User: How can a small helical binder cover a site where greasy side chains lie among charged ones, when burying a charge costs it its water? The target is a bacterial HTH luxR-type domain-containing protein, and the binder has 78 residues.

Target: MNLKSAKYNFLFPKYKNDIYNYSLYMIGNRFDAEDVVQNVLIKIWENIDKFNILAAKGWIIKTTHNLCIDELRKRKRSFKNEIAIDDNFDEMYNEQCKSLIDSEINDKILNEQIKMKINLLPANLKSVFVLYEMQGFKYKEISKALDIPLNSVKVYLLRARKKLQEELKNYELQEVI

Starting binder: NNPEEIEEEDSRIQERMDEYKKNFEEIMKKKKLSPEDIQSLKNIAILVRVLMKNMKEASEEMRRKMQAFLQEVERALQ

Advisor: It has to match both kinds of surface. This mostly helical site offers hydrophobic I114, I118, F129 and M134 alongside charged D107, E133, K138 and R161. Every structure and outcome here is a prediction, with no measurement behind it. Each mutant carries one change to the binder and is compared with the working design, meaning the best so far.

User: What does I6Q do?

Advisor: Binder I6, in helix 1, has no lasting contact with the target. The mutant ranks about level with the start, which stays the working design. Glutamine finds no partner either, probably because this position lies away from the interface.

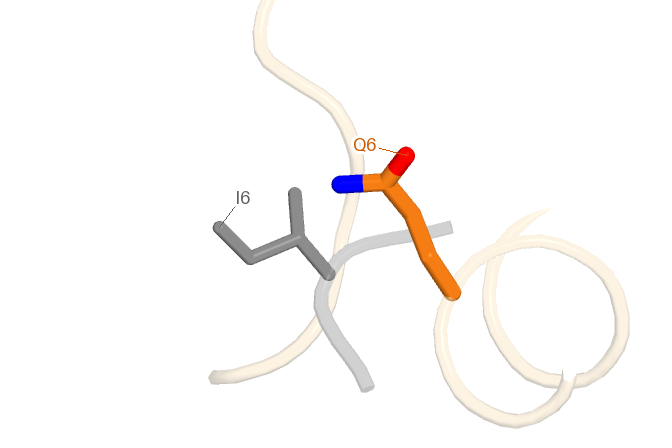
I6Q is shown with the old side chain gray and the new one orange; target residues, blue in close-ups, are too distant to appear here. The close-ups each come from a single predicted structure, whose polar contacts are dashed; the text goes by what most predictions agree on, which may be fewer bonds.

User: And L47A, in helix 2?

Advisor: L47 rests against target F129 and R161. Alanine scores far below the working design, and no reliable pose is predicted. Cutting leucine back to a methyl group probably leaves a cavity in the interface.

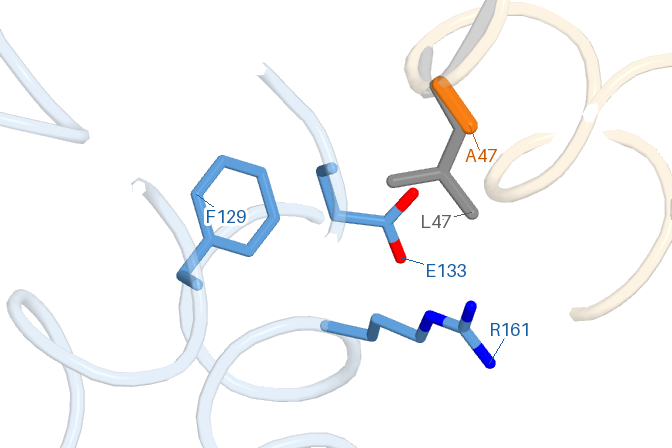
L47A is overlaid on the earlier pose, beside target F129, E133 and R161.

User: What about K42L?

Advisor: K42, also in helix 2, only grazes target L173. This mutant ranks worse, so lysine stays. The binder's placement becomes uncertain, which so faint a contact does not explain.

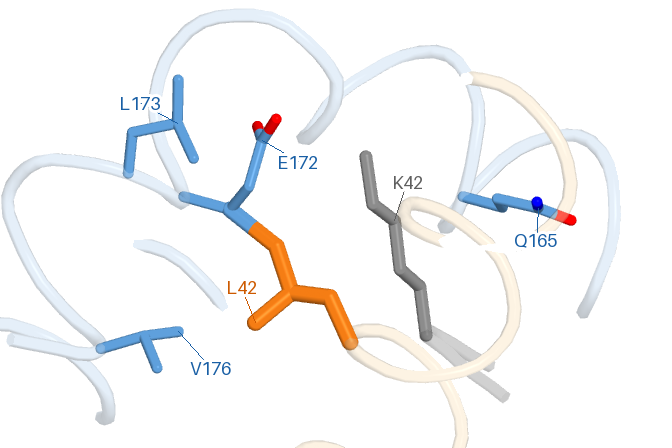
K42L is shown with target Q165, E172, L173 and V176.

User: How does N43I fare, one position along?

Advisor: N43 lies against target Q165. The mutant ranks far better and becomes the working design. Isoleucine touches target L164 as well as Q165, suggesting that a nonpolar side chain suits this spot. The pose also shifts: binder R12 gains a salt bridge to target E141, and binder R16 a hydrogen bond to the backbone of target G136. Meanwhile binder I46 leaves target L168, and binder R49 loses its salt bridge to target D107. The benefit may therefore involve more than local packing.

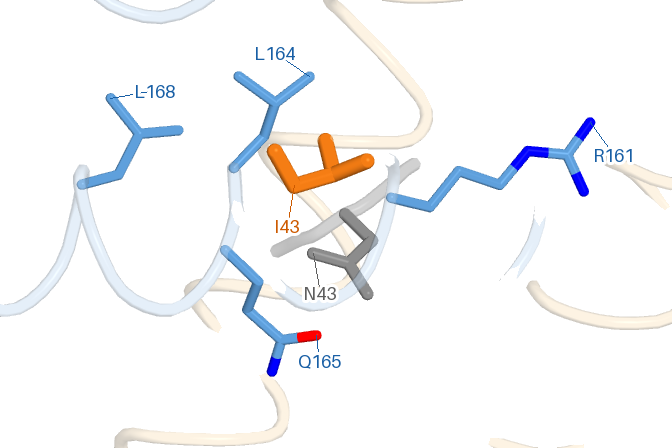
N43I appears among target R161, L164, Q165 and L168.

User: What happens with Y20H?

Advisor: Y20, in helix 1, hydrogen-bonds to target E133. Histidine ranks far worse and is dropped. It hardly reaches E133, probably because it is too short to put a donor where the tyrosine hydroxyl sits.

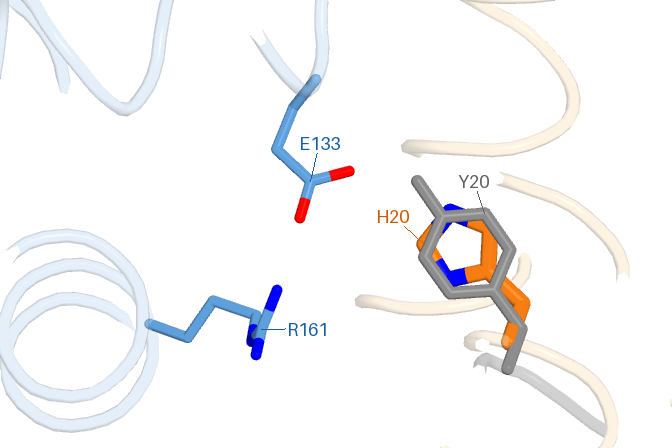
Y20H is drawn with target E133 and R161.

User: And histidine at position 42, K42H?

Advisor: In the current pose, K42 just brushes target E172. The mutant scores far below the working design. As with leucine, no dependable pose emerges. Lysine's positive charge or flexibility may matter, but the contacts leave the cause open.

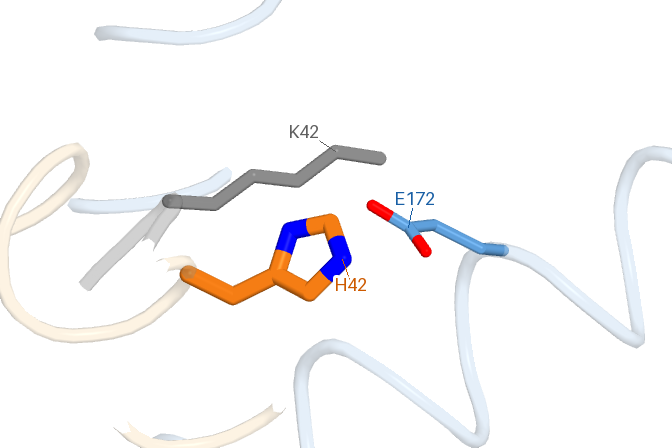
K42H is shown near target E172.

User: What does N54Y do?

Advisor: N54, at the end of helix 2, touches target M134. Tyrosine scores above asparagine and joins I43 in the working design. It keeps the M134 contact and reaches target Y25, both packing against it and forming a hydrogen bond. That extra reach plausibly outweighs the lost packing between binder E19 and target Y132.

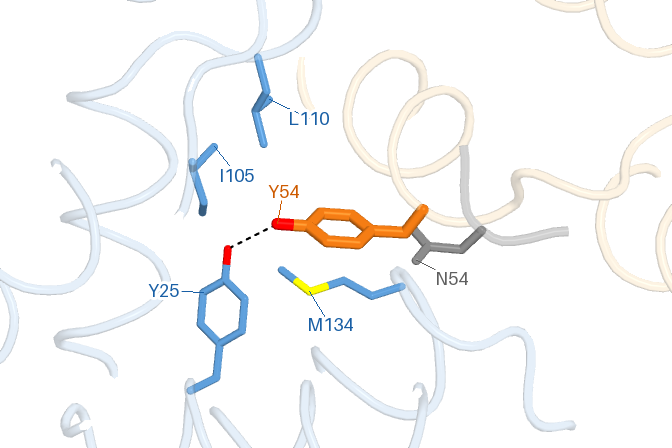
N54Y appears with target Y25, I105, L110 and M134.

User: How about R12Q, back in helix 1?

Advisor: R12 forms a salt bridge with target E141, bonds to the backbone of target G136 and leans on target K138, though it also sits near the target's positive K57. The mutant ranks worse. Glutamine is left with packing against G136, so losing the polar bonds seems to cost more than relieving the repulsion saves.

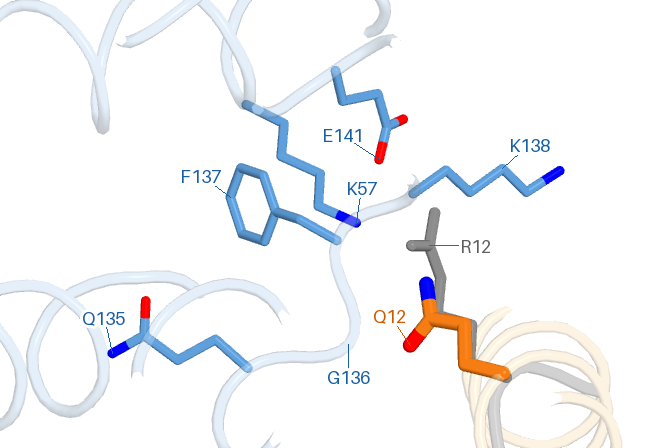
R12Q is shown with target K57, G136, K138 and E141.

User: What comes of E19D?

Advisor: E19, in helix 1, hydrogen-bonds to target Y132 and pairs with target R161. With aspartate, the design ranks far worse. The salt bridge survives, but the Y132 bond goes, as does the bond from binder Y54 to target Y25. Glutamate's extra methylene probably lets it serve both partners at once.

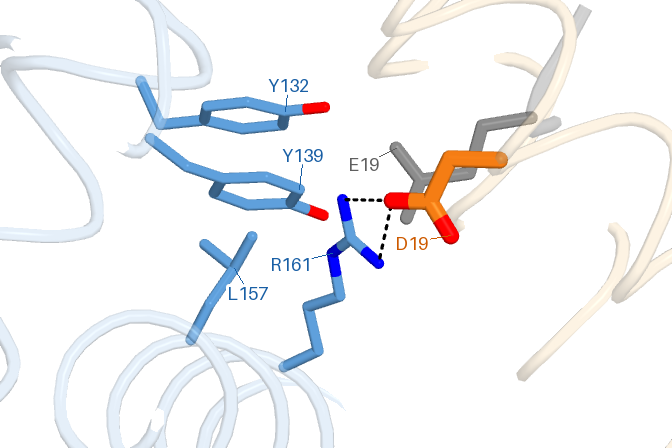
E19D is drawn beside target Y132, Y139, L157 and R161.

User: And Y54F?

Advisor: Y54 contacts target Y25 and M134, with a hydrogen bond to the former. Phenylalanine scores below it, so tyrosine is kept. The new ring still meets M134 but loses both the bond and the packing with Y25. Since only the hydroxyl differs, that group likely holds the ring against Y25.

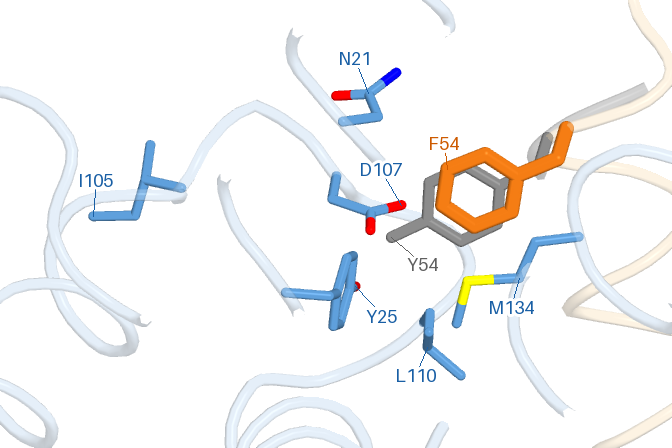
Y54F appears with target residues including Y25, L110 and M134.

User: What is the effect of R16K?

Advisor: From helix 1, R16 bonds to the target backbone at Y132, G136 and F137, and lies against Y132 and G136. The mutant scores far below the working design. Lysine retains most of this but loses the G136 bond, and some packing elsewhere disappears. Arginine's broad guanidinium group can probably span backbone oxygens that lysine's single amine cannot.

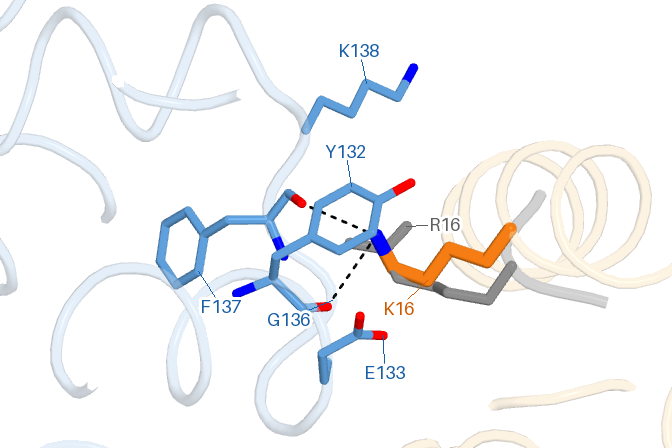
R16K is shown among target Y132, E133, G136, F137 and K138.

User: What does I43N do with Y54 in place?

Advisor: I43 sits against target L164 and Q165. Restoring asparagine ranks far worse, so isoleucine remains. N43 keeps Q165 and bonds to the backbone of target R161, but loses L164, while binder V50 comes off target M134. Both directions of this swap suggest that nonpolar packing is worth more here than an amide's hydrogen bonding.

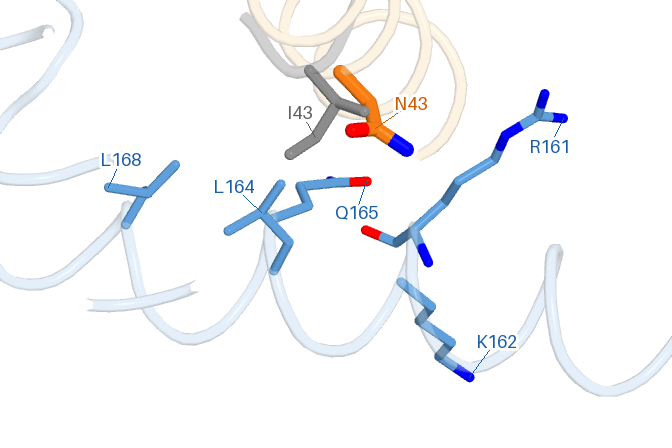
I43N is drawn with target R161, K162, L164, Q165 and L168.

User: How about E74A, in helix 3?

Advisor: E74 makes only glancing contact with target I177. Alanine ranks worse. It has no steady partner, and a few contacts rearrange elsewhere, none of which clearly accounts for the result.

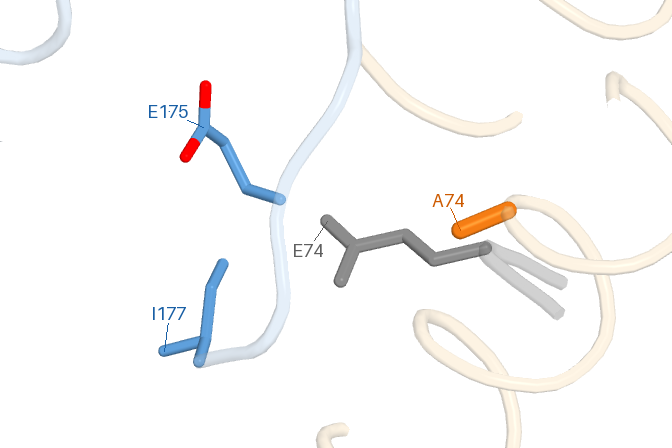
E74A is shown near target E175 and I177.

User: What happens with Y20R?

Advisor: Y20 still donates its hydrogen bond to target E133. The mutant scores below the working design. Arginine makes a salt bridge with E133 but brings its charge close to target R161, which may cancel the benefit. Taken with histidine, this suggests that the position favors a long, neutral donor.

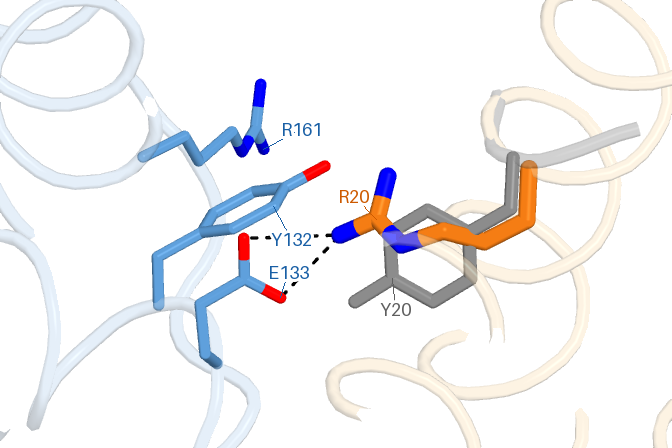
Y20R appears beside target Y132, E133 and R161.

User: And K53I, in helix 2?

Advisor: K53 lies along target D107, I109 and L110, forming a salt bridge with D107 while sitting near the target's positive K115. Isoleucine ranks better and is carried forward with I43 and Y54. The pose shifts, and I53 settles against target N111, I114 and K115. Removing the repulsion and adding nonpolar contact probably both help. Binder R12 also moves, now pairing with target D18 and bonding to the backbone of target Q135.

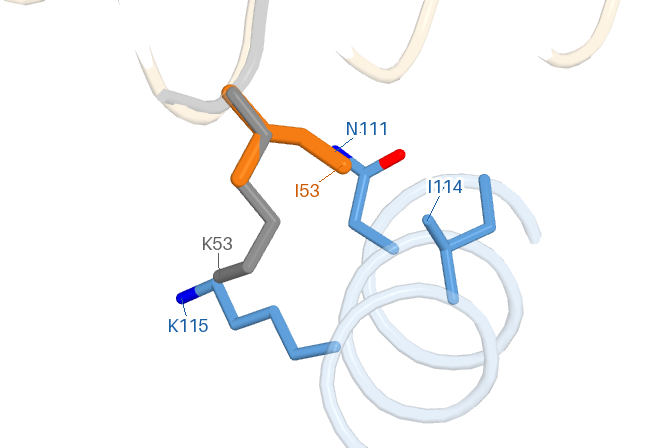
K53I is shown with target N111, I114 and K115, with the old binder overlaid on the new pose.

User: What does E5F do?

Advisor: E5, early in helix 1, hydrogen-bonds to target N17 in this pose. The ranking is essentially unchanged, and the working design keeps glutamate. Phenylalanine only skims N17, so that peripheral bond appears to contribute little.

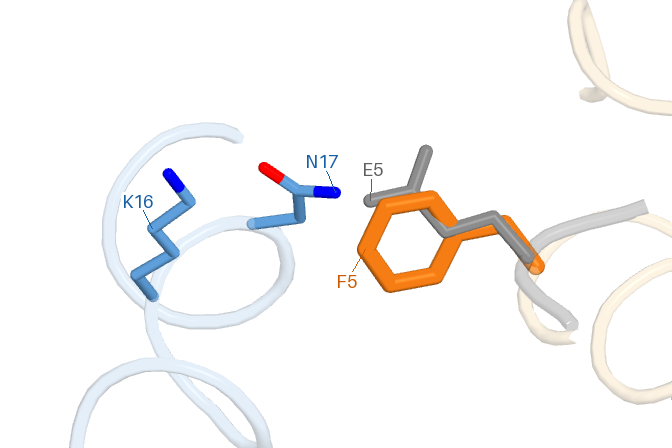
E5F is drawn near target K16 and N17.

User: How does M55L fare?

Advisor: M55, in the loop after helix 2, touches target M134. The mutant scores about the same, so methionine stays. Leucine makes the same contact, suggesting that either nonpolar side chain serves.

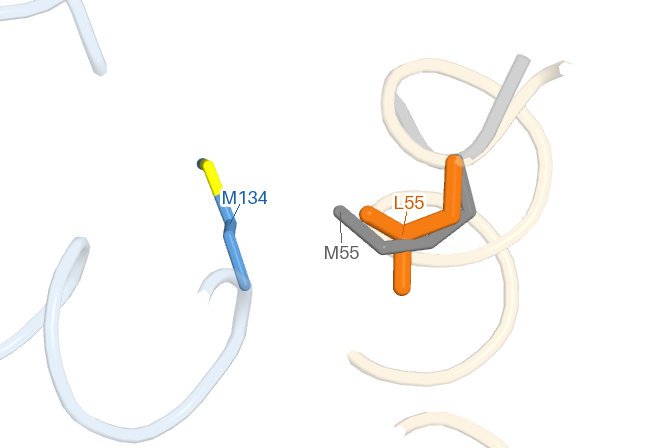
M55L appears next to target M134.

User: What about Q39M?

Advisor: Q39, in helix 2, hydrogen-bonds to target Q165 and E166 and rests against Q165. Methionine ranks roughly even with it and is not adopted. The packing remains without the bonds, perhaps because water satisfies those polar groups about as well.

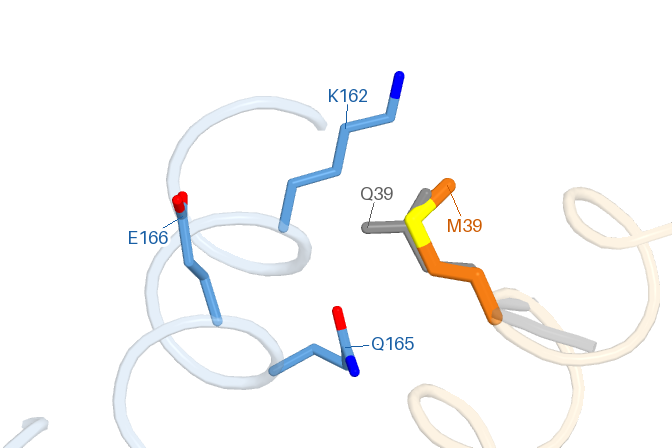
Q39M is shown with target K162, Q165 and E166.

User: Which design ranks best overall?

Advisor: The one carrying N43I, K53I and N54Y. It ranks far better than the start, and its interface is predicted with confidence.

Its sequence is: NNPEEIEEEDSRIQERMDEYKKNFEEIMKKKKLSPEDIQSLKIIAILVRVLMIYMKEASEEMRRKMQAFLQEVERALQ

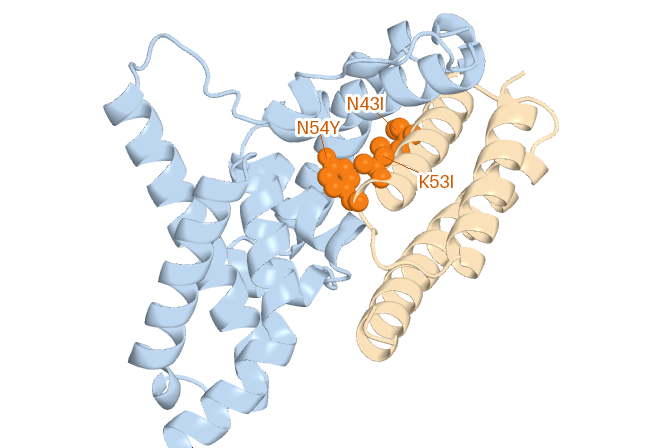
The whole complex is shown with the target pale blue, the binder pale orange and the side chains changed by N43I, K53I and N54Y as orange spheres.

User: So what does this target want from a binder?

Advisor: The predictions favor a hydrophobic face on binder helix 2. I43 and I46 cover the target helix around Q165, L47 and V50 meet target F129, and I53 lies against target I114 and K115. Binder Y54 extends this face to target Y25 and M134. Tyrosine outranks asparagine and phenylalanine there, although its hydrogen bond is absent from the best design's pose. Along the edges, binder K42 pairs with target E172, and binder R49 with target D107. The roles of I46, R49 and V50 rest on contacts alone, since no mutant changes them.

On helix 1, the predictions favor polar side chains of the right length and shape: arginine at 12 and 16 for the target stretch around Y132 and Q135, glutamate at 19 to link target Y132 and R161, and tyrosine at 20 for target E133. Binder positions 5, 6, 39 and 55 tolerate the changes tried.

For predicted binding, avoid shrinking binder L47, putting asparagine at 43, or placing a positive charge at 20 or 53, close to the target's own. Keeping the charge is not enough at 16 or 19, and faint contacts do not make binder K42 or E74 safe to replace.